# Editing a nanobody against a Haladaptatus transcriptional regulator

The target is a transcriptional regulator from an unclassified Haladaptatus, and the sequence shown may be just one domain of it.

Target sequence: MCDSRGDPASEYETGVERAVLQTLADSTPRHAMEIADAVSHHPITVERACSRLVERGHIRSLTGGYFERTERGERLLDARAEVRI

The binder is a nanobody (VHH) of 118 residues.

Starting design: QVQLQESGGGLVQAGGSLRLSCAASAADISLYSVGWYRQAPGKERAAAAAALSNGKTSAADSVKGRFTISRDNAKNTVYLQMNSLKPEDTAVYYCAAANSSYPRSVYWGQGTQVTVSS

The predicted pose of the binder on its target:
Amino acid sequence: MCDSRGDPASEYETGVERAVLQTLADSTPRHAMEIADAVSHHPITVERACSRLVERGHIRSLTGGYFERTERGERLLDARAEVRI
Amino acid sequence: QVQLQESGGGLVQAGGSLRLSCAASAADISLYSVGWYRQAPGKERAAAAAALSNGKTSAADSVKGRFTISRDNAKNTVYLQMNSLKPEDTAVYYCAAANSSYPRSVYWGQGTQVTVSS
Repeated sequence: MCDSRGDPASEYETGVERAVLQTLADSTPRHAMEIADAVSHHPITVERACSRLVERGHIRSLTGGYFERTERGERLLDARAEVRI
Repeated sequence: QVQLQESGGGLVQAGGSLRLSCAASAADISLYSVGWYRQAPGKERAAAAAALSNGKTSAADSVKGRFTISRDNAKNTVYLQMNSLKPEDTAVYYCAAANSSYPRSVYWGQGTQVTVSS
């Protein structure tokens, strides 16, 4: 039996992925370098986190190395906050 | 607002070294995270090394141990020391600066060509 603690939901809840998604909460497209500055992680680590979030539909990739949050990503952030206005 | 100018590129033999400079003006570069990106022919631009505004530095695995990024805030300049150069390092190198407190855009230099011959 494989390790059930490694289920897909727990993968994109890593600290880096959560922090990346939070930097995109206002729907402003941001470059991986801007995100890296905000989360204090190497741009390559940030780009990997972005790729996983894109695969899950929580952000989308734009040209030039930019990313923006999707409506699905917004709902994920809202569910995690447990406070909805 | 930040203006960046790269210099130090050129032609070098494999195994050689170069130091690239990213001179900043119109803003204090110490307030910015700075990354060195490179774009090889036919490839997408990719991060090689970064010096974050909090002082943390890192390099991509492909250049780790060979490339070192450093800052000289008195000169408002960021450097990329490239050692043990390989033909695969041939690319246009760009510096980029970002400050997450002012997230309007990433500022880019115009690039400097590095060519490593075998």

Numbering runs sequentially along each chain rather than following an antibody scheme. The target's site centres on a helical stretch carrying M33, E34, A36, D37 and A38. The loop residues R30 and H31 precede it, and the loop residues S40, H41 and H42 follow, leading into a helix with P43 and I44. At the start, the nanobody's CDR1 meets target D37, CDR2 lies mainly along target S40 to P43, and CDR3 covers much of target H31 to A38.

All structures and outcomes here are computed from models of the interface, and none is measured. Each step edits the binder and is compared with the reference, the best design up to that point, beginning with the starting design.

## Step 1: A50->T

What happens when this CDR2 alanine becomes threonine?

Result: A50->T ranks worse, and the reference stays. The alanine packs against target P43. Threonine adds a branch and a hydroxyl, but the variant has no reliably modelled pose, so contacts cannot explain the drop.

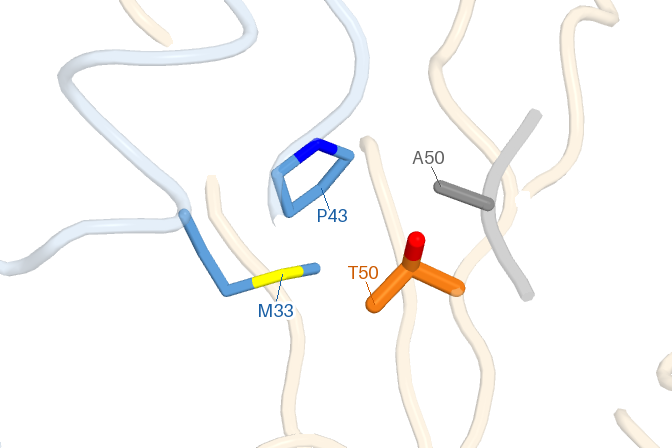
A50->T beside target M33 and P43, with the old side chain gray, the new one orange and target residues blue. These views use one predicted model apiece and draw its polar contacts as dashes; some don't hold up in repeat predictions, and the text doesn't count them.

## Step 2: A50->V + L52->Y

How do larger side chains fare at these CDR2 positions?

Result: A50->V + L52->Y is a far poorer predicted binder and is dropped. In the reference, A50 rests on target P43, and L52 on target S40 and H41. The added bulk may crowd this patch, but the pose is uncertain and neither edit can be singled out.

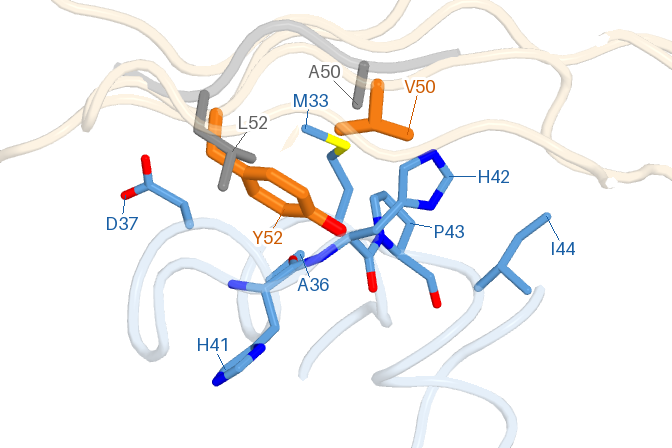
A50->V + L52->Y with target M33, A36, D37 and H41 to I44.

## Step 3: S53->T

Does an extra methyl group matter at this CDR2 serine?

Result: S53->T ranks worse and is not kept. The serine hydrogen-bonds to target D37. Threonine retains the hydroxyl, though its branch could restrict where that group points. With no dependable pose, this remains a guess.

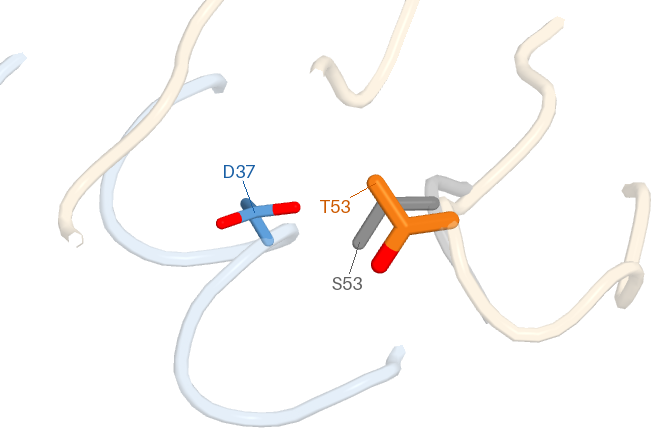
S53->T near target D37.

## Step 4: L52->I

What follows from swapping a CDR2 leucine for its isomer?

Result: With L52->I the design ranks far worse, so leucine stays. It packs against target S40 and H41, whereas the variant cannot be placed with confidence. Isoleucine is the same size but branches nearer the backbone, suggesting that shape matters here.

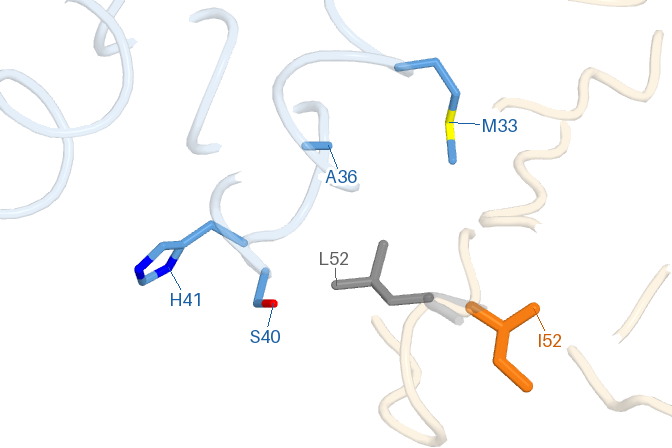
L52->I with target M33, A36, S40 and H41.

## Step 5: S33->D + N54->G

How does an acid in CDR1 combine with a glycine in CDR2?

Result: S33->D + N54->G makes a much poorer predicted binder and is discarded. Binder S33 hydrogen-bonds to and packs against target D37, while binder N54 only grazes target S40. An aspartate could repel target D37, and glycine could loosen the loop. No trustworthy pose emerges, and the edits' effects cannot be separated.

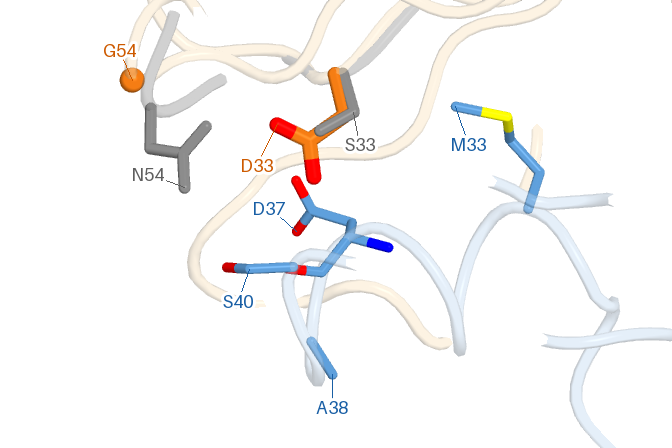
S33->D + N54->G with target M33, D37, A38 and S40.

## Step 6: S33->K

What does a positive charge do at the same CDR1 position?

Result: S33->K ranks far worse, leaving the reference unchanged. Lysine could in principle pair with target D37, serine's hydrogen-bond partner, yet the model finds no convincing pose. Both replacements tried here are larger than serine, so the space may favor a small, neutral side chain.

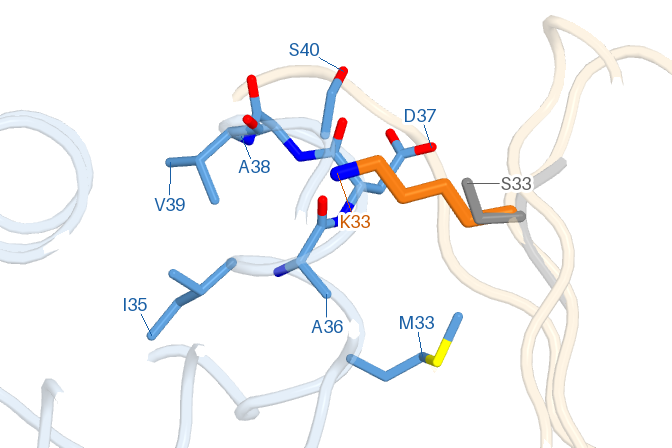
S33->K with target M33 and I35 to S40.

## Step 7: A50->T + V106->L

How does threonine in CDR2 fare alongside leucine in CDR3?

Result: A50->T + V106->L is a better predicted binder and becomes the reference. T50 keeps the packing on target P43 and adds a hydrogen bond to target H42. L106 touches target H31 and E34, as valine does, and also reaches the hydrophobic target M33.

Elsewhere, binder L52 gains packing on target H42, and binder S105 gains a side-chain hydrogen bond to target E34. Binder S53 and A59 lose their hydrogen bonds to target D37 and H42 respectively, and binder A60 leaves target I44.

Since A50->T alone ranks worse, leucine appears to tip the balance. It is not tested alone, so the gain may depend on the pair.

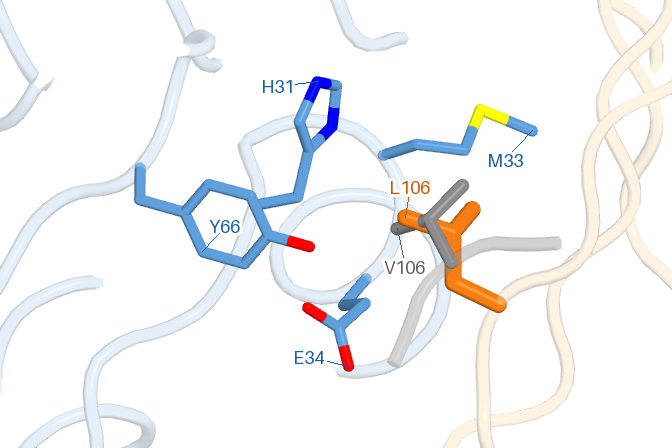
V106->L with target H31, M33, E34 and Y66.

## Step 8: K56->Y

What does an aromatic ring do in place of this CDR2 lysine?

Result: K56->Y ranks about the same and is not adopted. The lysine now just brushes target H42, while tyrosine packs against target H41, H42 and P43. However, binder L52 trades target S40, H41 and H42 for A36 and P43, which binder S58 also reaches. The gains and losses seem to cancel.

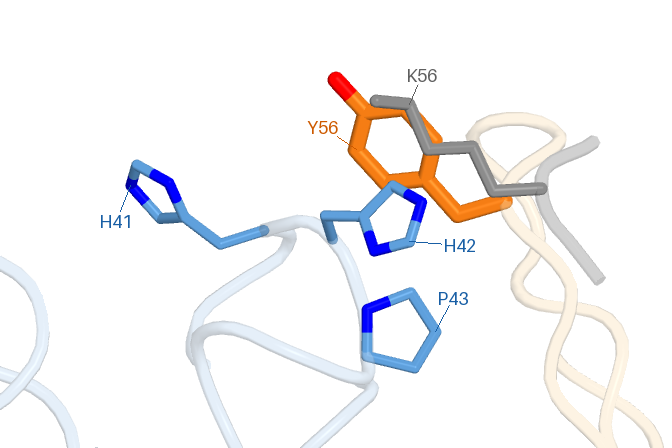
K56->Y with target H41, H42 and P43.

## Step 9: S100->M

How does a long, nonpolar side chain fare at this CDR3 serine?

Result: S100->M ranks better and is carried forward. Serine hydrogen-bonds to target D37 through both its side chain and backbone, and packs on target A38. Methionine gives up the side-chain bond, keeps the rest, and extends to target R30 and E34. Charged residues have hydrocarbon stems, and covering these plausibly outweighs the lost bond.

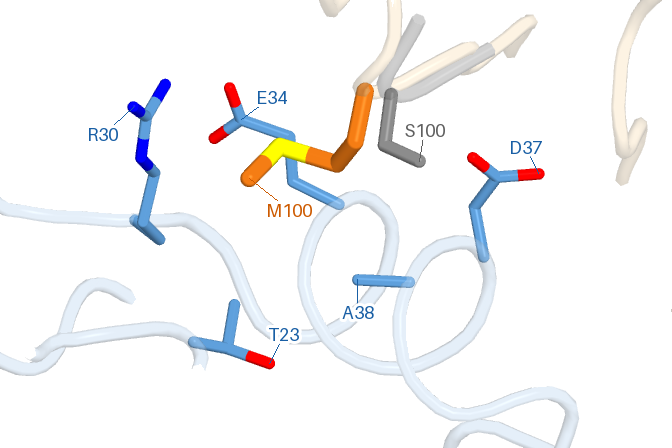
S100->M with target T23, R30, E34, D37 and A38.

## Step 10: S105->N + L106->A

What happens when one CDR3 residue grows and its neighbour shrinks?

Result: A far poorer predicted binder comes from S105->N + L106->A, and neither edit is kept. S105 hydrogen-bonds to and packs on target E34, while L106 covers target H31, M33 and E34. Alanine probably cannot fill that space, and asparagine may misplace the bond. The pose is unreliable, and either edit could be responsible.

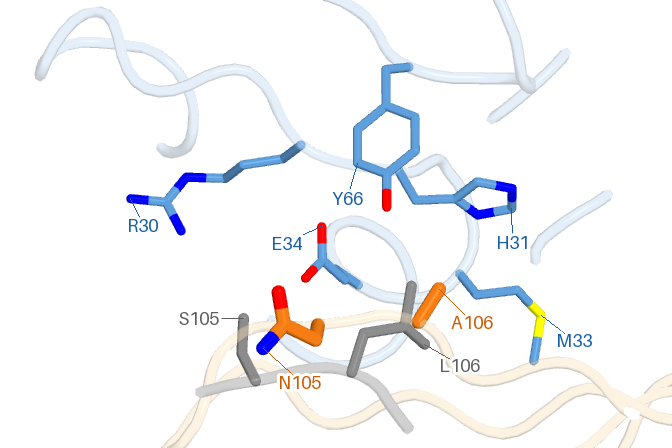
S105->N + L106->A with target R30, H31, M33, E34 and Y66.

## Step 11: K56->T

How does a short, polar residue compare with the CDR2 lysine?

Result: K56->T gives a better predicted binder, which is the new reference. Where lysine hardly meets target H42, threonine hydrogen-bonds to it through both backbone and side chain. Histidine can donate or accept hydrogen bonds, so a well-placed hydroxyl seems to suit it better than lysine's long chain or tyrosine's ring.

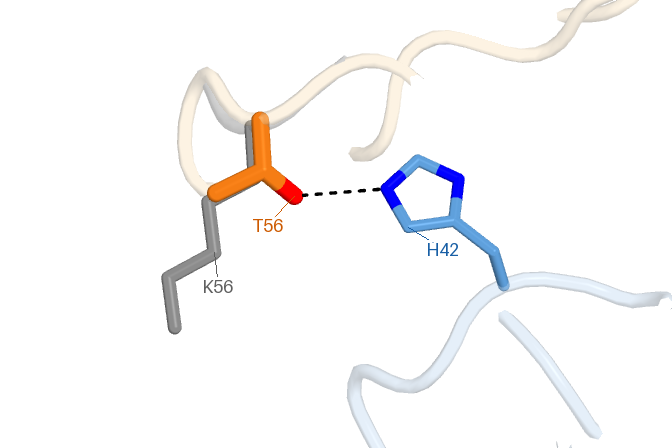
K56->T beside target H42.

## Step 12: L52->F

What does phenylalanine do at this CDR2 position?

Result: L52->F ranks far worse and is set aside. Leucine now packs against target A36, S40, H41 and H42. The ring retains only target A36 from this set and picks up target P43, while binder T50 and T56 lose their hydrogen bonds to target H42. A poor fit here apparently disturbs the neighbours too.

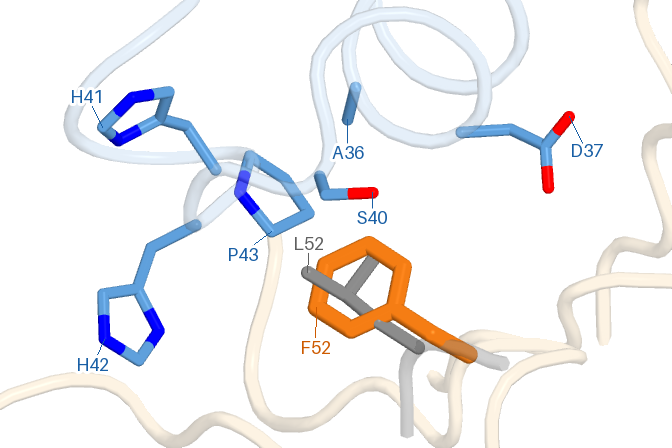
L52->F with target A36, D37 and S40 to P43.

## Step 13: L52->V

And what about a shorter branched side chain?

Result: The predicted binder is poorer with L52->V, so the reference holds. Valine abandons leucine's partners and packs only on target P43. Binder N54 gains a hydrogen bond to the backbone of target S40, and binder T56 and S58 gain packing on target H42 and P43 respectively. These gains do not seem to repay the lost hydrogen bonds from binder T50 and T56 to target H42.

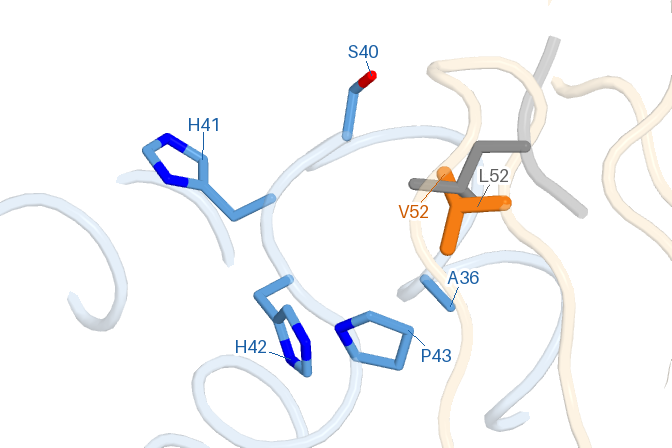
L52->V with target A36 and S40 to P43.

## Step 14: T57->P + L106->F

How does proline in CDR2 combine with phenylalanine in CDR3?

Result: T57->P + L106->F ranks much worse and goes no further. Position 57 only skims target H42 before and after, and F106 meets target H31, M33 and E34 just as leucine does. The losses lie elsewhere: binder T50 leaves target M33, binder L52 leaves target A36, and binder T56 loses its side-chain bond to target H42. Proline may constrain the backbone, or the ring may nudge the binder aside.

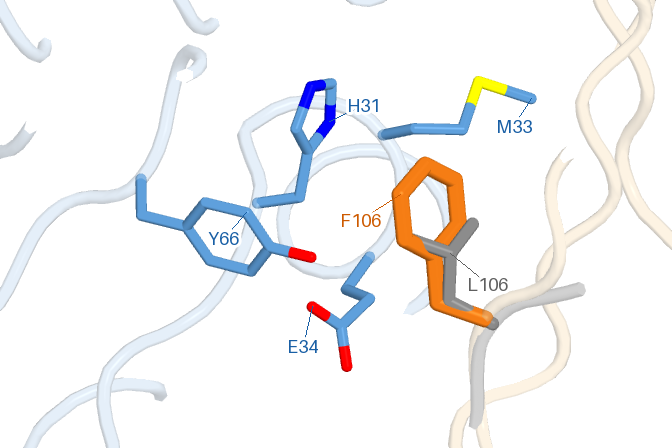
L106->F with target H31, M33, E34 and Y66.

## Step 15: L106->W

What happens with tryptophan at this CDR3 position?

Result: L106->W is a far poorer predicted binder, and leucine remains. It lies against target H31, M33 and E34, where tryptophan may be too bulky. The variant has no credible pose to confirm this.

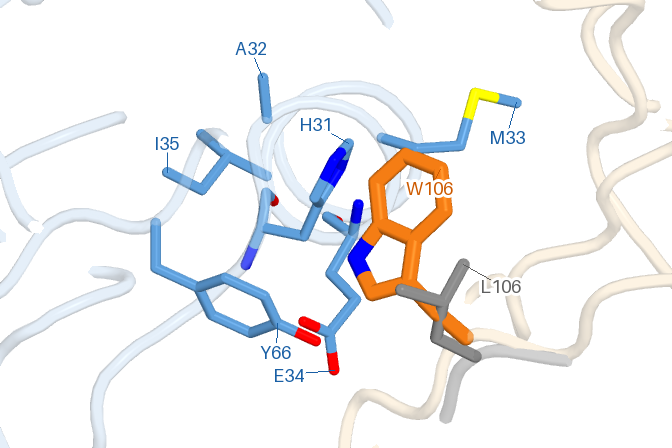
L106->W with target H31 to I35 and Y66.

## Step 16: L52->S

How does a small, polar residue fare in place of the CDR2 leucine?

Result: L52->S ranks far worse and is dropped. Leucine's packing on target A36, S40, H41 and H42 dwindles to a faint touch on H42, and binder T50 loses contact with target M33. Serine is probably too short to fill the space.

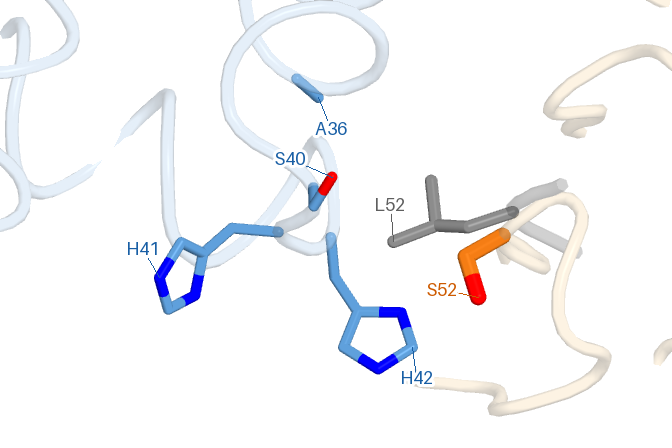
L52->S with target A36, S40, H41 and H42.

## Step 17: L52->G

What if that side chain is removed altogether?

Result: L52->G ranks worse, so the reference stands. Glycine loses leucine's packing and scarcely reaches target H42. Binder T50 leaves target M33, and binder T56 loses its backbone bond to target H42. The contacts do not explain why glycine costs less than serine.

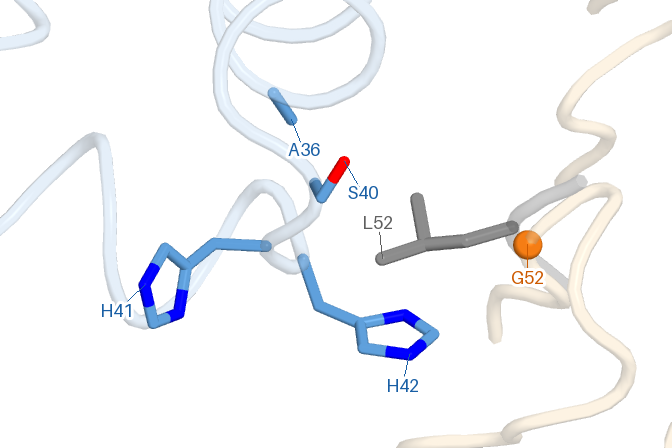
L52->G with target A36, S40, H41 and H42.

## Step 18: S53->D

What does a negative charge do at this CDR2 serine?

Result: S53->D yields a much poorer predicted binder and is not kept. Serine by now makes only glancing contact with target D37, and aspartate has no stable partner on the target. The pose shifts, and binder T50 loses its packing on target M33. Repulsion from target D37 is plausible, though it cannot explain why neutral threonine also ranks worse here.

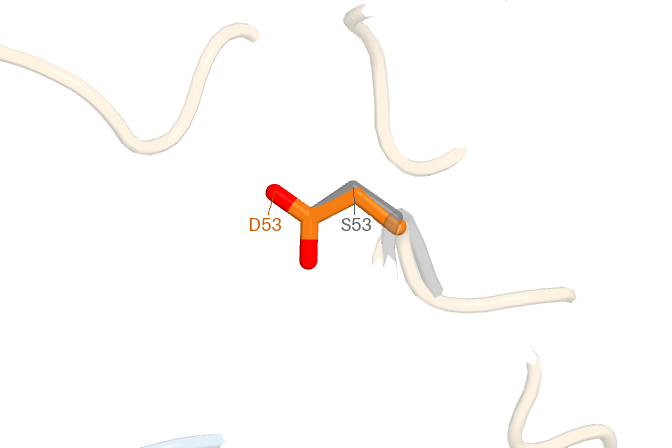
S53->D, with no target residue close enough to be drawn.

## The final design

The best design is the reference from step 11, carrying A50->T + K56->T + S100->M + V106->L. It ranks far better than the start, and its interface is predicted with confidence.

Final sequence: QVQLQESGGGLVQAGGSLRLSCAASAADISLYSVGWYRQAPGKERAAAATALSNGTTSAADSVKGRFTISRDNAKNTVYLQMNSLKPEDTAVYYCAAANMSYPRSLYWGQGTQVTVSS

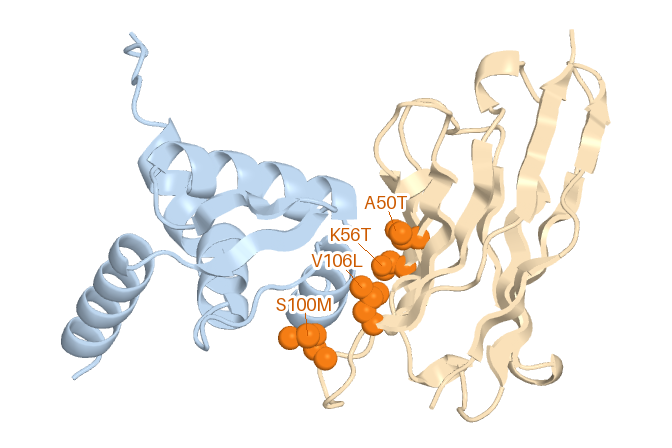
The final complex, with the target pale blue, the binder pale orange and side chains that differ from the start as orange spheres.

## What this target wants from a binder

In CDR2, the predictions favor short hydroxyl side chains around target H42, supplied by binder T50 and T56, with S58 packing alongside. T50 is supported only in company with L106. Binder position 52 favors leucine, whose shape seems to fit against target A36 and S40 to H42. Every alternative tried ranks worse, whether larger, smaller or the same size.

Near target H31, M33 and E34, the predictions favor a medium-sized aliphatic side chain, leucine, at binder position 106. Binder S105 hydrogen-bonds to target R30 and E34, and methionine at binder position 100 packs across target R30, E34 and A38 while keeping a backbone bond to target D37. Binder Y37, A98 and W108 add packing around target H31 and M33, though none is varied.

Beside target D37, the predictions favor small, neutral serines at binder positions 33 and 53. They argue against acids near that aspartate, lysine at binder position 33, aromatic rings at binder positions 52 and 106, and edits that break the hydrogen bonds to target H42.